# An antibody Fv against 6-carboxy-5,6,7,8-tetrahydropterin synthase

The target, bacterial 6-carboxy-5,6,7,8-tetrahydropterin synthase: MEIYKDFSFDSAHFLPHVPEGHKCKNMHGHTYRLRVFVKGERHPHLGWIMDFKELKDIINPLIDQLDHKLINDIKGLENPTAENITVWIWDNIKPLLSNLSKIELYETPTTGVIYNGE

The starting Fv: VH: EVQLVESGGGLVKPGGSLRLSCAASGFTGKNYISHWVRQTPEKRLEWVATIAPYDGGTYFPDSVKGRFTISRDNAKNSLYLQMNSLRAEDTAVYYCARQYFVFAGGQLYRTDVWGQGTTVTVSS VL: DIVMTQTPLSLSVTPGQPASISCKSSQRVQRSYTYSYLNWYLQKPGQSPQLLIYYADDRASGVPDRFSGSGSGTDFTLKISRVEAEDVGVYYCMQSLQYPYTFGGGTKVEIK

Predicted starting complex, target first:
Amino acid sequence: MEIYKDFSFDSAHFLPHVPEGHKCKNMHGHTYRLRVFVKGERHPHLGWIMDFKELKDIINPLIDQLDHKLINDIKGLENPTAENITVWIWDNIKPLLSNLSKIELYETPTTGVIYNGE
Amino acid sequence: EVQLVESGGGLVKPGGSLRLSCAASGFTGKNYISHWVRQTPEKRLEWVATIAPYDGGTYFPDSVKGRFTISRDNAKNSLYLQMNSLRAEDTAVYYCARQYFVFAGGQLYRTDVWGQGTTVTVSS
Amino acid sequence: DIVMTQTPLSLSVTPGQPASISCKSSQRVQRSYTYSYLNWYLQKPGQSPQLLIYYADDRASGVPDRFSGSGSGTDFTLKISRVEAEDVGVYYCMQSLQYPYTFGGGTKVEIK
Repeated sequence: MEIYKDFSFDSAHFLPHVPEGHKCKNMHGHTYRLRVFVKGERHPHLGWIMDFKELKDIINPLIDQLDHKLINDIKGLENPTAENITVWIWDNIKPLLSNLSKIELYETPTTGVIYNGE
Repeated sequence: EVQLVESGGGLVKPGGSLRLSCAASGFTGKNYISHWVRQTPEKRLEWVATIAPYDGGTYFPDSVKGRFTISRDNAKNSLYLQMNSLRAEDTAVYYCARQYFVFAGGQLYRTDVWGQGTTVTVSS
Repeated sequence: DIVMTQTPLSLSVTPGQPASISCKSSQRVQRSYTYSYLNWYLQKPGQSPQLLIYYADDRASGVPDRFSGSGSGTDFTLKISRVEAEDVGVYYCMQSLQYPYTFGGGTKVEIK
């Protein structure tokens, strides 16, 4: 059984390695949506896999580092493609939450990345 | 300041068991990863165990998997390593460590805090 | 398991002179983005290890700027721009990309 929680953040970025004239080489912004999935069994007494407040407490510090920021200024994300941001988010959560099963990061309502640690 | 103090080391015969404790002081918050790392008599460092802070997931190298367990007691601010079926090659100084971020000088930095170590000797 | 190989095994350095330590991994310890999961520790005589560098080149809290890390992929270097008496000890590299986490064999730094 999997549970999930959604998060959002508004960030700017640019893609420094795309060809000259590509629109993404210029600074631009997205409202990102992040979905975080946790897989596990229901607690036999409490009936949940985990407290959603705890999941929120793990993720919110990452959201705070991204929200209203230029992502290129984050060390390690100087080339902040959606794929690179997704793997970066995974790597910051997974050591804290071993039952993390999947994340989804959407740059737009119709475009996103799905990652499960491979 | 955060300090970690290990205890429970000693001399034990092969096949025996020991439980190591790591008591923390001066720490607040829950957002940290806990490890055990040992140092052999040859001064080689070996990662021994990790416990995730929120779901309690545990990780071990094959050399100790099935023999060692790691646990934490948040009420006592303590970390434990239960070592069973001990072997001569488990002889080492055992350190507990915490990995977290700290706010200092207006910035967030990764910080590790290590205890002073407790000695385990496995010998006939 | 990822094998971490350090060279040299020991250094004897005149105070105020630079020092350089190499760490090579048997596999890449880098993700597709720019982070390398390579850490450096110093163990001073009679003390526990302390973190100096994480992500190959980021200094941990309170670490002086005379310590710098560099490298990517499989080849990494720790530099001390001017060695001081308090820098004596054993330096270890460590990869934290994947389990099991593994350390290099250590490099002993002494003052001559």

HC and LC mark the binder's heavy and light chains, and residues without a prefix belong to the target. Numbering runs sequentially along each chain, not by an antibody scheme.

Think of the site in two halves. The heavy chain covered a hydrophobic patch formed by I58, P95 and L96, along with the loop through L97, S98 and N99. The light chain met V87, W88 and D91 on a helix, and K75 and G76 on a nearby loop. Nothing here was measured: the structures were predicted, and each effect on binding reflects how a model judged the interface.

## The heavy-chain loops

The first variant carried HC A52E, in CDR-H2, and predicted binding was weaker. The alanine had just grazed P95, L96 and S98, and with glutamate the complex could not be placed reliably. A long, charged side chain probably had too little room there.

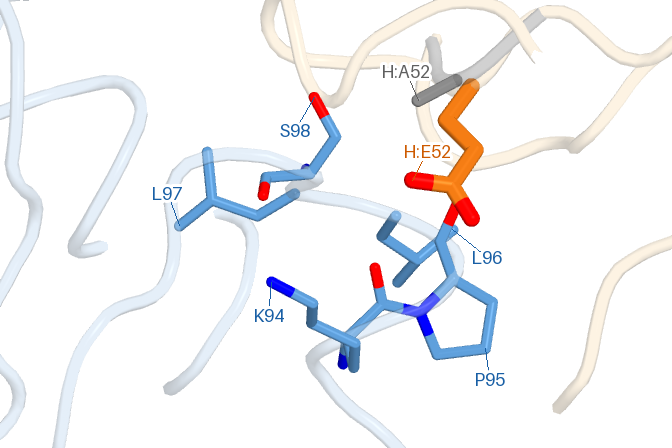
HC A52E laid onto the earlier pose near P95, L96 and S98, with the old side chain gray, the new one orange and target residues blue. Throughout, dashed lines are the polar contacts of just the one model drawn; the discussion ignores those that don't recur across predictions.

Next came HC F103K, in CDR-H3, and computed binding went up. Neither phenylalanine nor lysine held a lasting contact with the target, so the contacts do not explain the gain. This variant became the running best.

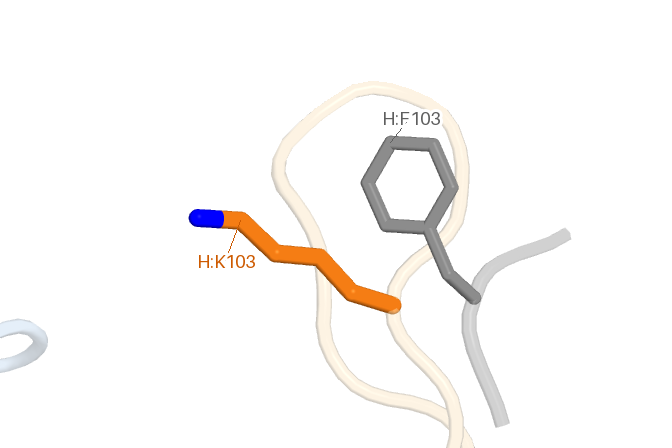
HC F103K, with no target residue close enough to be drawn.

## CDR-L1 and CDR-H2

Combining HC N31Y, HC A52E and LC Y35N made predicted binding far weaker. HC N31 had only brushed L96, whereas LC Y35 had rested against K75, G76 and W88 and hydrogen-bonded to W88. No dependable pose emerged. Since HC A52E had hurt by itself, the result said little about its companions.

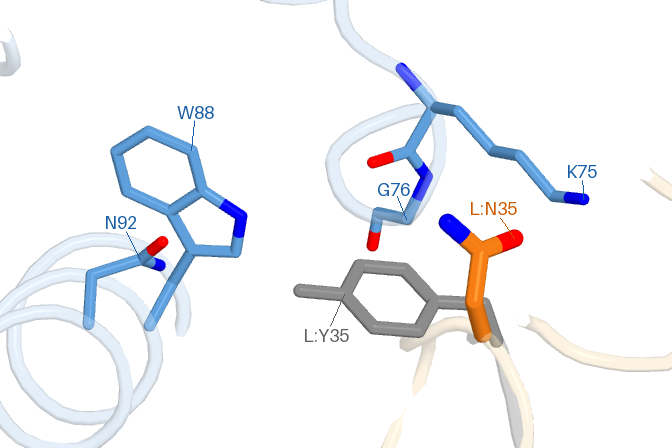
LC Y35N laid onto the earlier pose near K75, G76 and W88.

With HC Y54R and LC Y33N, computed binding fell sharply. The arginine formed a salt bridge with E54 but gave up the tyrosine's packing and backbone hydrogen bond with L96, while HC K30 lost its own bridge to E54. LC Y33 had lain against V87, W88 and D91, whereas asparagine merely skimmed G76. The new charge pair apparently could not repay losses on both chains.

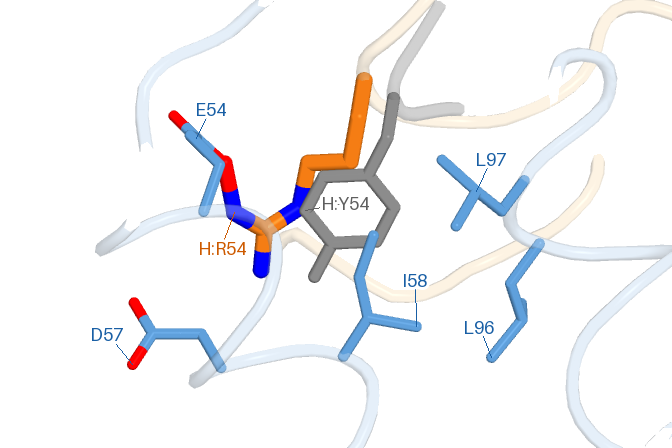
HC Y54R beside E54, I58 and L96.

LC R31N, LC T34S and LC D57L together also left predicted binding much weaker. LC R31 had made a salt bridge with D91 and a hydrogen bond to Y115, LC T34 had bonded to G76 and E78, and LC D57 had paired with K75. The variant's pose was uncertain, but removing two complementary charges is a plausible cause.

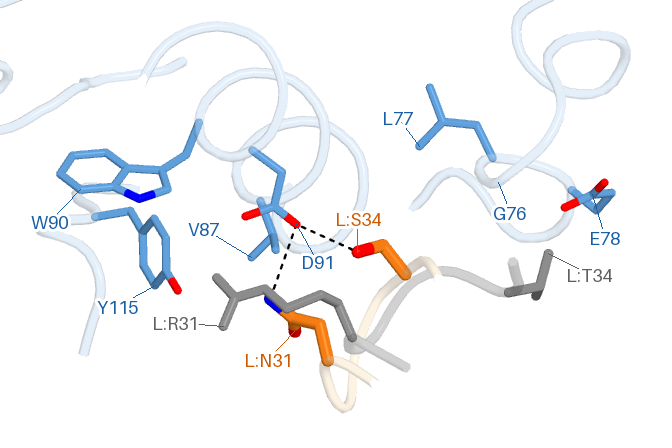
LC R31N and LC T34S with G76, E78, D91 and Y115.

HC A52E was then tried alone on the running best, and computed binding dropped steeply. Alanine's light contact with P95, L96 and S98 again gave way to an unsettled complex, so HC F103K had not made glutamate tolerable.

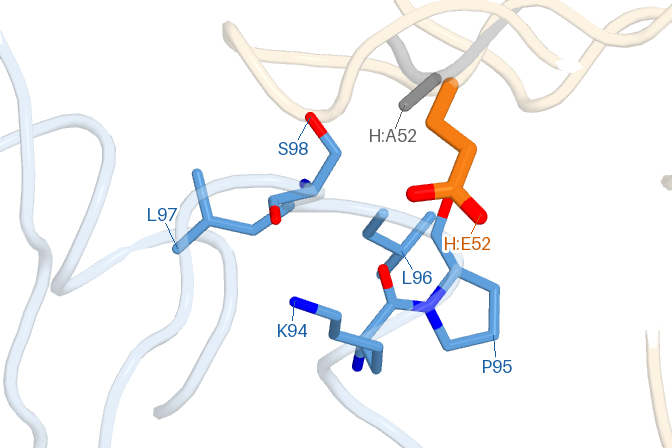
HC A52E laid onto the earlier pose beside K94 through S98.

A variant with HC Y54Q, LC Y37E and LC D58N had far weaker predicted binding. It replaced the ring against E54, I58 and L96, a tyrosine at the edge of D91, and a salt-bridge partner of K75. Glutamate may have repelled D91, although without a trustworthy pose that remains a guess.

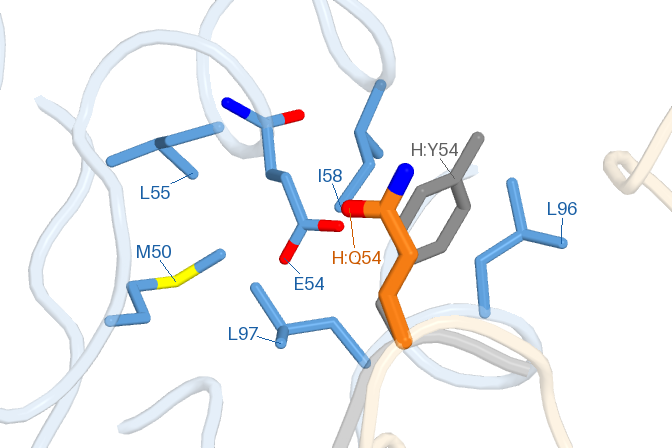
HC Y54Q laid onto the earlier pose near E54, I58 and L96.

## Around I58 and L96

Pairing HC N31Y with HC Y54V gave stronger predicted binding. Where asparagine had scarcely reached L96, the new CDR-H1 tyrosine lay against the target's D57 and I58 and hydrogen-bonded to D57. Valine kept the old contacts with E54, I58 and L96, including the backbone hydrogen bond, and added L97.

HC K30 lost its salt bridge with E54 here too, so that bridge seemed dispensable. A compact hydrophobic residue on the patch and a tyrosine at its polar edge may suit each other, though neither was tested alone. Both were carried forward.

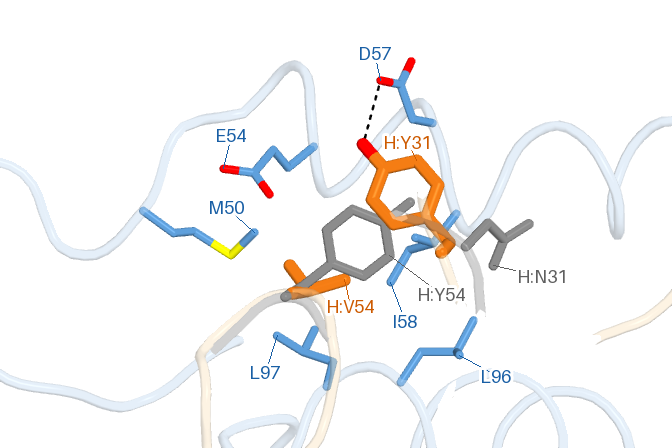
HC Y54V and HC N31Y with E54, D57, I58, L96 and L97.

On this new background, HC A52E sent computed binding far down. Once more, no reliable pose replaced alanine's glancing contacts. The repetition suggests that the space beside P95, L96 and S98 cannot accommodate glutamate's size, its charge, or both.

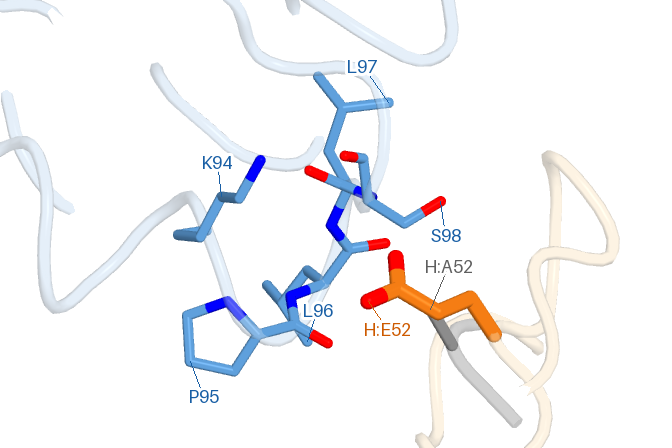
HC A52E laid onto the earlier pose next to P95, L96 and S98.

## The light chain at K75 and N84

LC D58E, in CDR-L2, left predicted binding about the same. The longer acid still touched K75 but no longer formed aspartate's salt bridge, which suggests that this particular bridge mattered little. The running best kept aspartate.

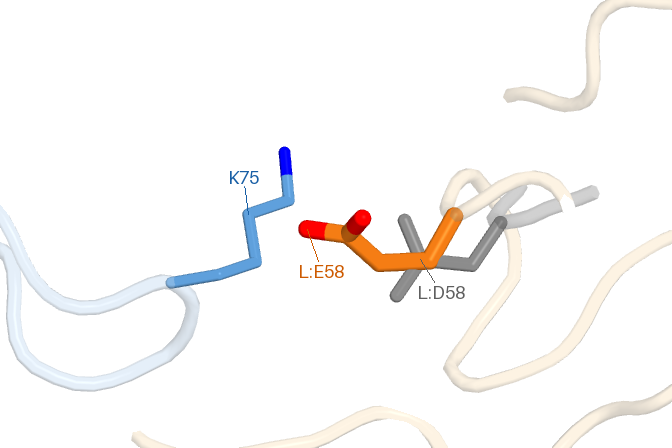
LC D58E beside K75.

With LC S32L, LC Y33E and LC Y35N, all in CDR-L1, computed binding rose. Serine had hardly met N84, whereas leucine settled against E83, N84 and V87. Glutamate exchanged tyrosine's packing against N84 for hydrogen bonds to N79 and N84. Asparagine gave up W88 but bonded to the backbone of G76 as well as K75, and LC Y55 gained a backbone hydrogen bond to K75.

The loop seemed better matched, with leucine covering the helix and polar groups finding polar partners. The credit belongs to the set, and all three entered the running best.

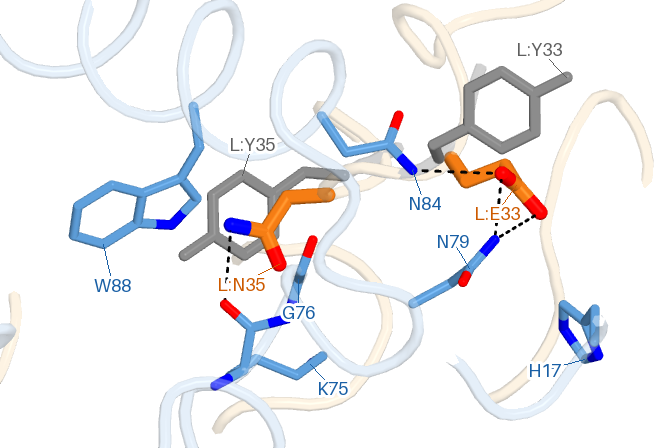
LC Y35N and LC Y33E with K75, G76, N79, N84 and W88.

## CDR-H2 and the stretch from P95 to N99

HC Y31G, HC P53I and HC V54F together made predicted binding much weaker. Glycine lost the tyrosine's hold on D57 and I58, while isoleucine stayed on L96 as proline had. Phenylalanine kept I58 and L96 but lost E54 and L97. HC F101 and HC Y109 gained contact with L96, yet HC I33 left P95 and L96, and HC D55 lost a hydrogen bond to N99. The added bulk may have shifted the heavy chain's seating.

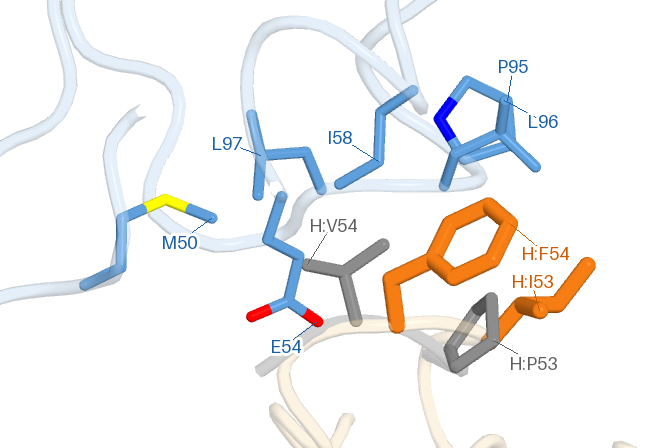
HC V54F and HC P53I near I58, P95 and L96.

Computed binding went far down with HC G57Y and HC Y59F. The new tyrosine reached further than glycine, contacting S98 and hydrogen-bonding to N99, while phenylalanine kept only a faint contact with S98. Elsewhere, HC Y31 traded D57 for E54, and HC D55 lost L97. The local gain apparently came at the expense of established contacts.

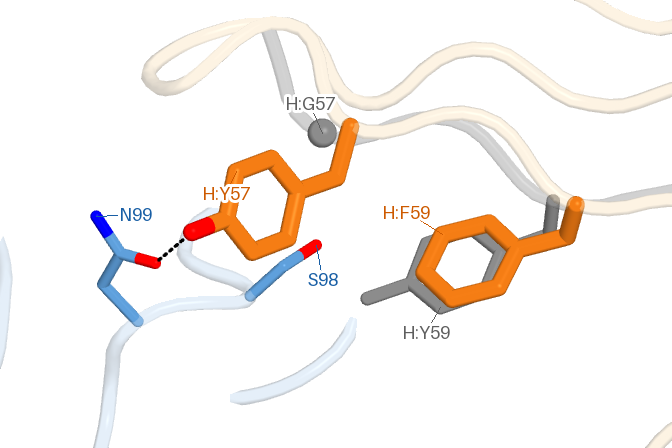
HC G57Y and HC Y59F beside S98 and N99.

For HC V54S with HC Y59F, predicted binding was again far weaker. Serine hydrogen-bonded to the L96 backbone, but of valine's packing partners it retained only I58. Phenylalanine stayed against S98 this time. HC Y31 lost its bond to D57 and HC D55 its contact with L97. Serine was probably too small and polar for the patch, though the missing tyrosine hydroxyl could also have mattered.

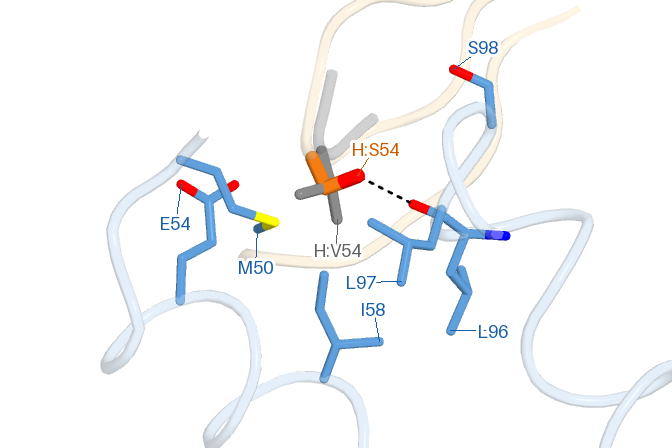
HC V54S with E54, I58, L96 and L97.

The combination of HC V54N, HC Y59W and LC Y37F lowered computed binding greatly. Asparagine hydrogen-bonded to E54 and abandoned I58, L96 and L97, as a polar amide might. Tryptophan still lay on S98, and phenylalanine still touched D91 but lacked the hydroxyl to bond with it. HC Y31 and HC D55 both lost hydrogen bonds, and new links from HC K103 to D64 and from LC Y55 to N92 did not make up the difference.

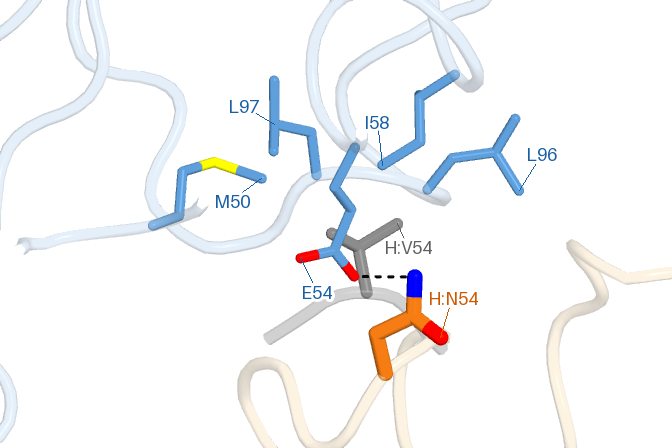
HC V54N near E54, I58 and L96.

## Across both halves of the site

With HC A52L, HC R110I and LC L32G, predicted binding became much weaker. The heavy-chain leucine pressed on P95 and S98 more than alanine had, but HC V54 lost its packing and backbone bond with L96, and HC D55 lost a bond to N99. Leucine may have propped CDR-H2 away, which would mean that size matters here even without charge. Glycine also erased the light-chain contacts that LC L32 had made with E83, N84 and V87. HC position 110 had no consistent target contact before or after.

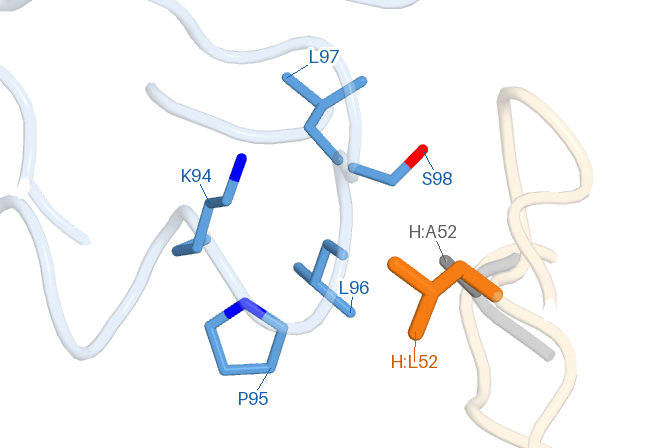
HC A52L beside P95, L96 and S98.

A variant carrying HC Y31V, HC D55T and LC E33M showed a large fall in computed binding. All three original residues had made hydrogen bonds: HC Y31 to D57, HC D55 to S98 and N99, including their backbone, and LC E33 to N79 and N84. The less polar replacements probably could not sustain that network, but no credible pose was available to show it.

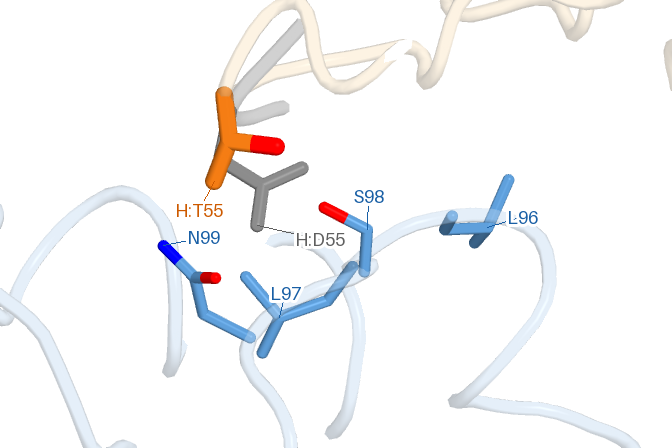
HC D55T laid onto the earlier pose near L97, S98 and N99.

## The whole interface

The overall best design carried HC N31Y, HC Y54V, HC F103K, LC S32L, LC Y33E and LC Y35N. Its predicted binding was far stronger than that of the starting Fv, and its interface was modelled with confidence.

Its sequence: VH: EVQLVESGGGLVKPGGSLRLSCAASGFTGKYYISHWVRQTPEKRLEWVATIAPVDGGTYFPDSVKGRFTISRDNAKNSLYLQMNSLRAEDTAVYYCARQYFVKAGGQLYRTDVWGQGTTVTVSS VL: DIVMTQTPLSLSVTPGQPASISCKSSQRVQRLETNSYLNWYLQKPGQSPQLLIYYADDRASGVPDRFSGSGSGTDFTLKISRVEAEDVGVYYCMQSLQYPYTFGGGTKVEIK

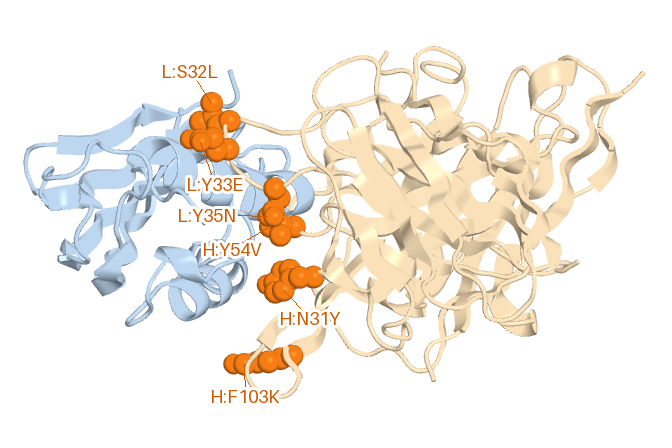
The whole final complex, with the target pale blue, the binder pale orange and side chains that differ from the start as orange spheres.

So what does this target want from a binder? On the heavy chain, the predictions favor hydrophobic cover for I58, P95 and L96, supplied by HC I33, HC P53 and a compact HC V54. Around that patch they favor a tyrosine at HC 31 reaching the target's D57, an aspartate at HC 55 bonding to S98 and N99, and a tyrosine at HC 59 against S98. They also prefer lysine to phenylalanine at HC 103, for reasons the contacts leave open.

On the light chain, they favor leucine at LC 32 against the helix, with hydrogen-bonding side chains at LC 33 for N79 and N84 and at LC 35 for the K75 and G76 backbone. LC R31 and LC Y37 serve D91, and acids at LC 57 and LC 58 face K75, with either aspartate or glutamate tolerated at LC 58.

The clearest thing to avoid is glutamate in place of the small HC A52, and probably other bulky residues there. More tentatively, because those substitutions came in groups, the predictions argue against polar residues at HC 54, against removing the charged partners of D91 and K75, and against new contacts that pull HC Y31 or HC D55 away from their own.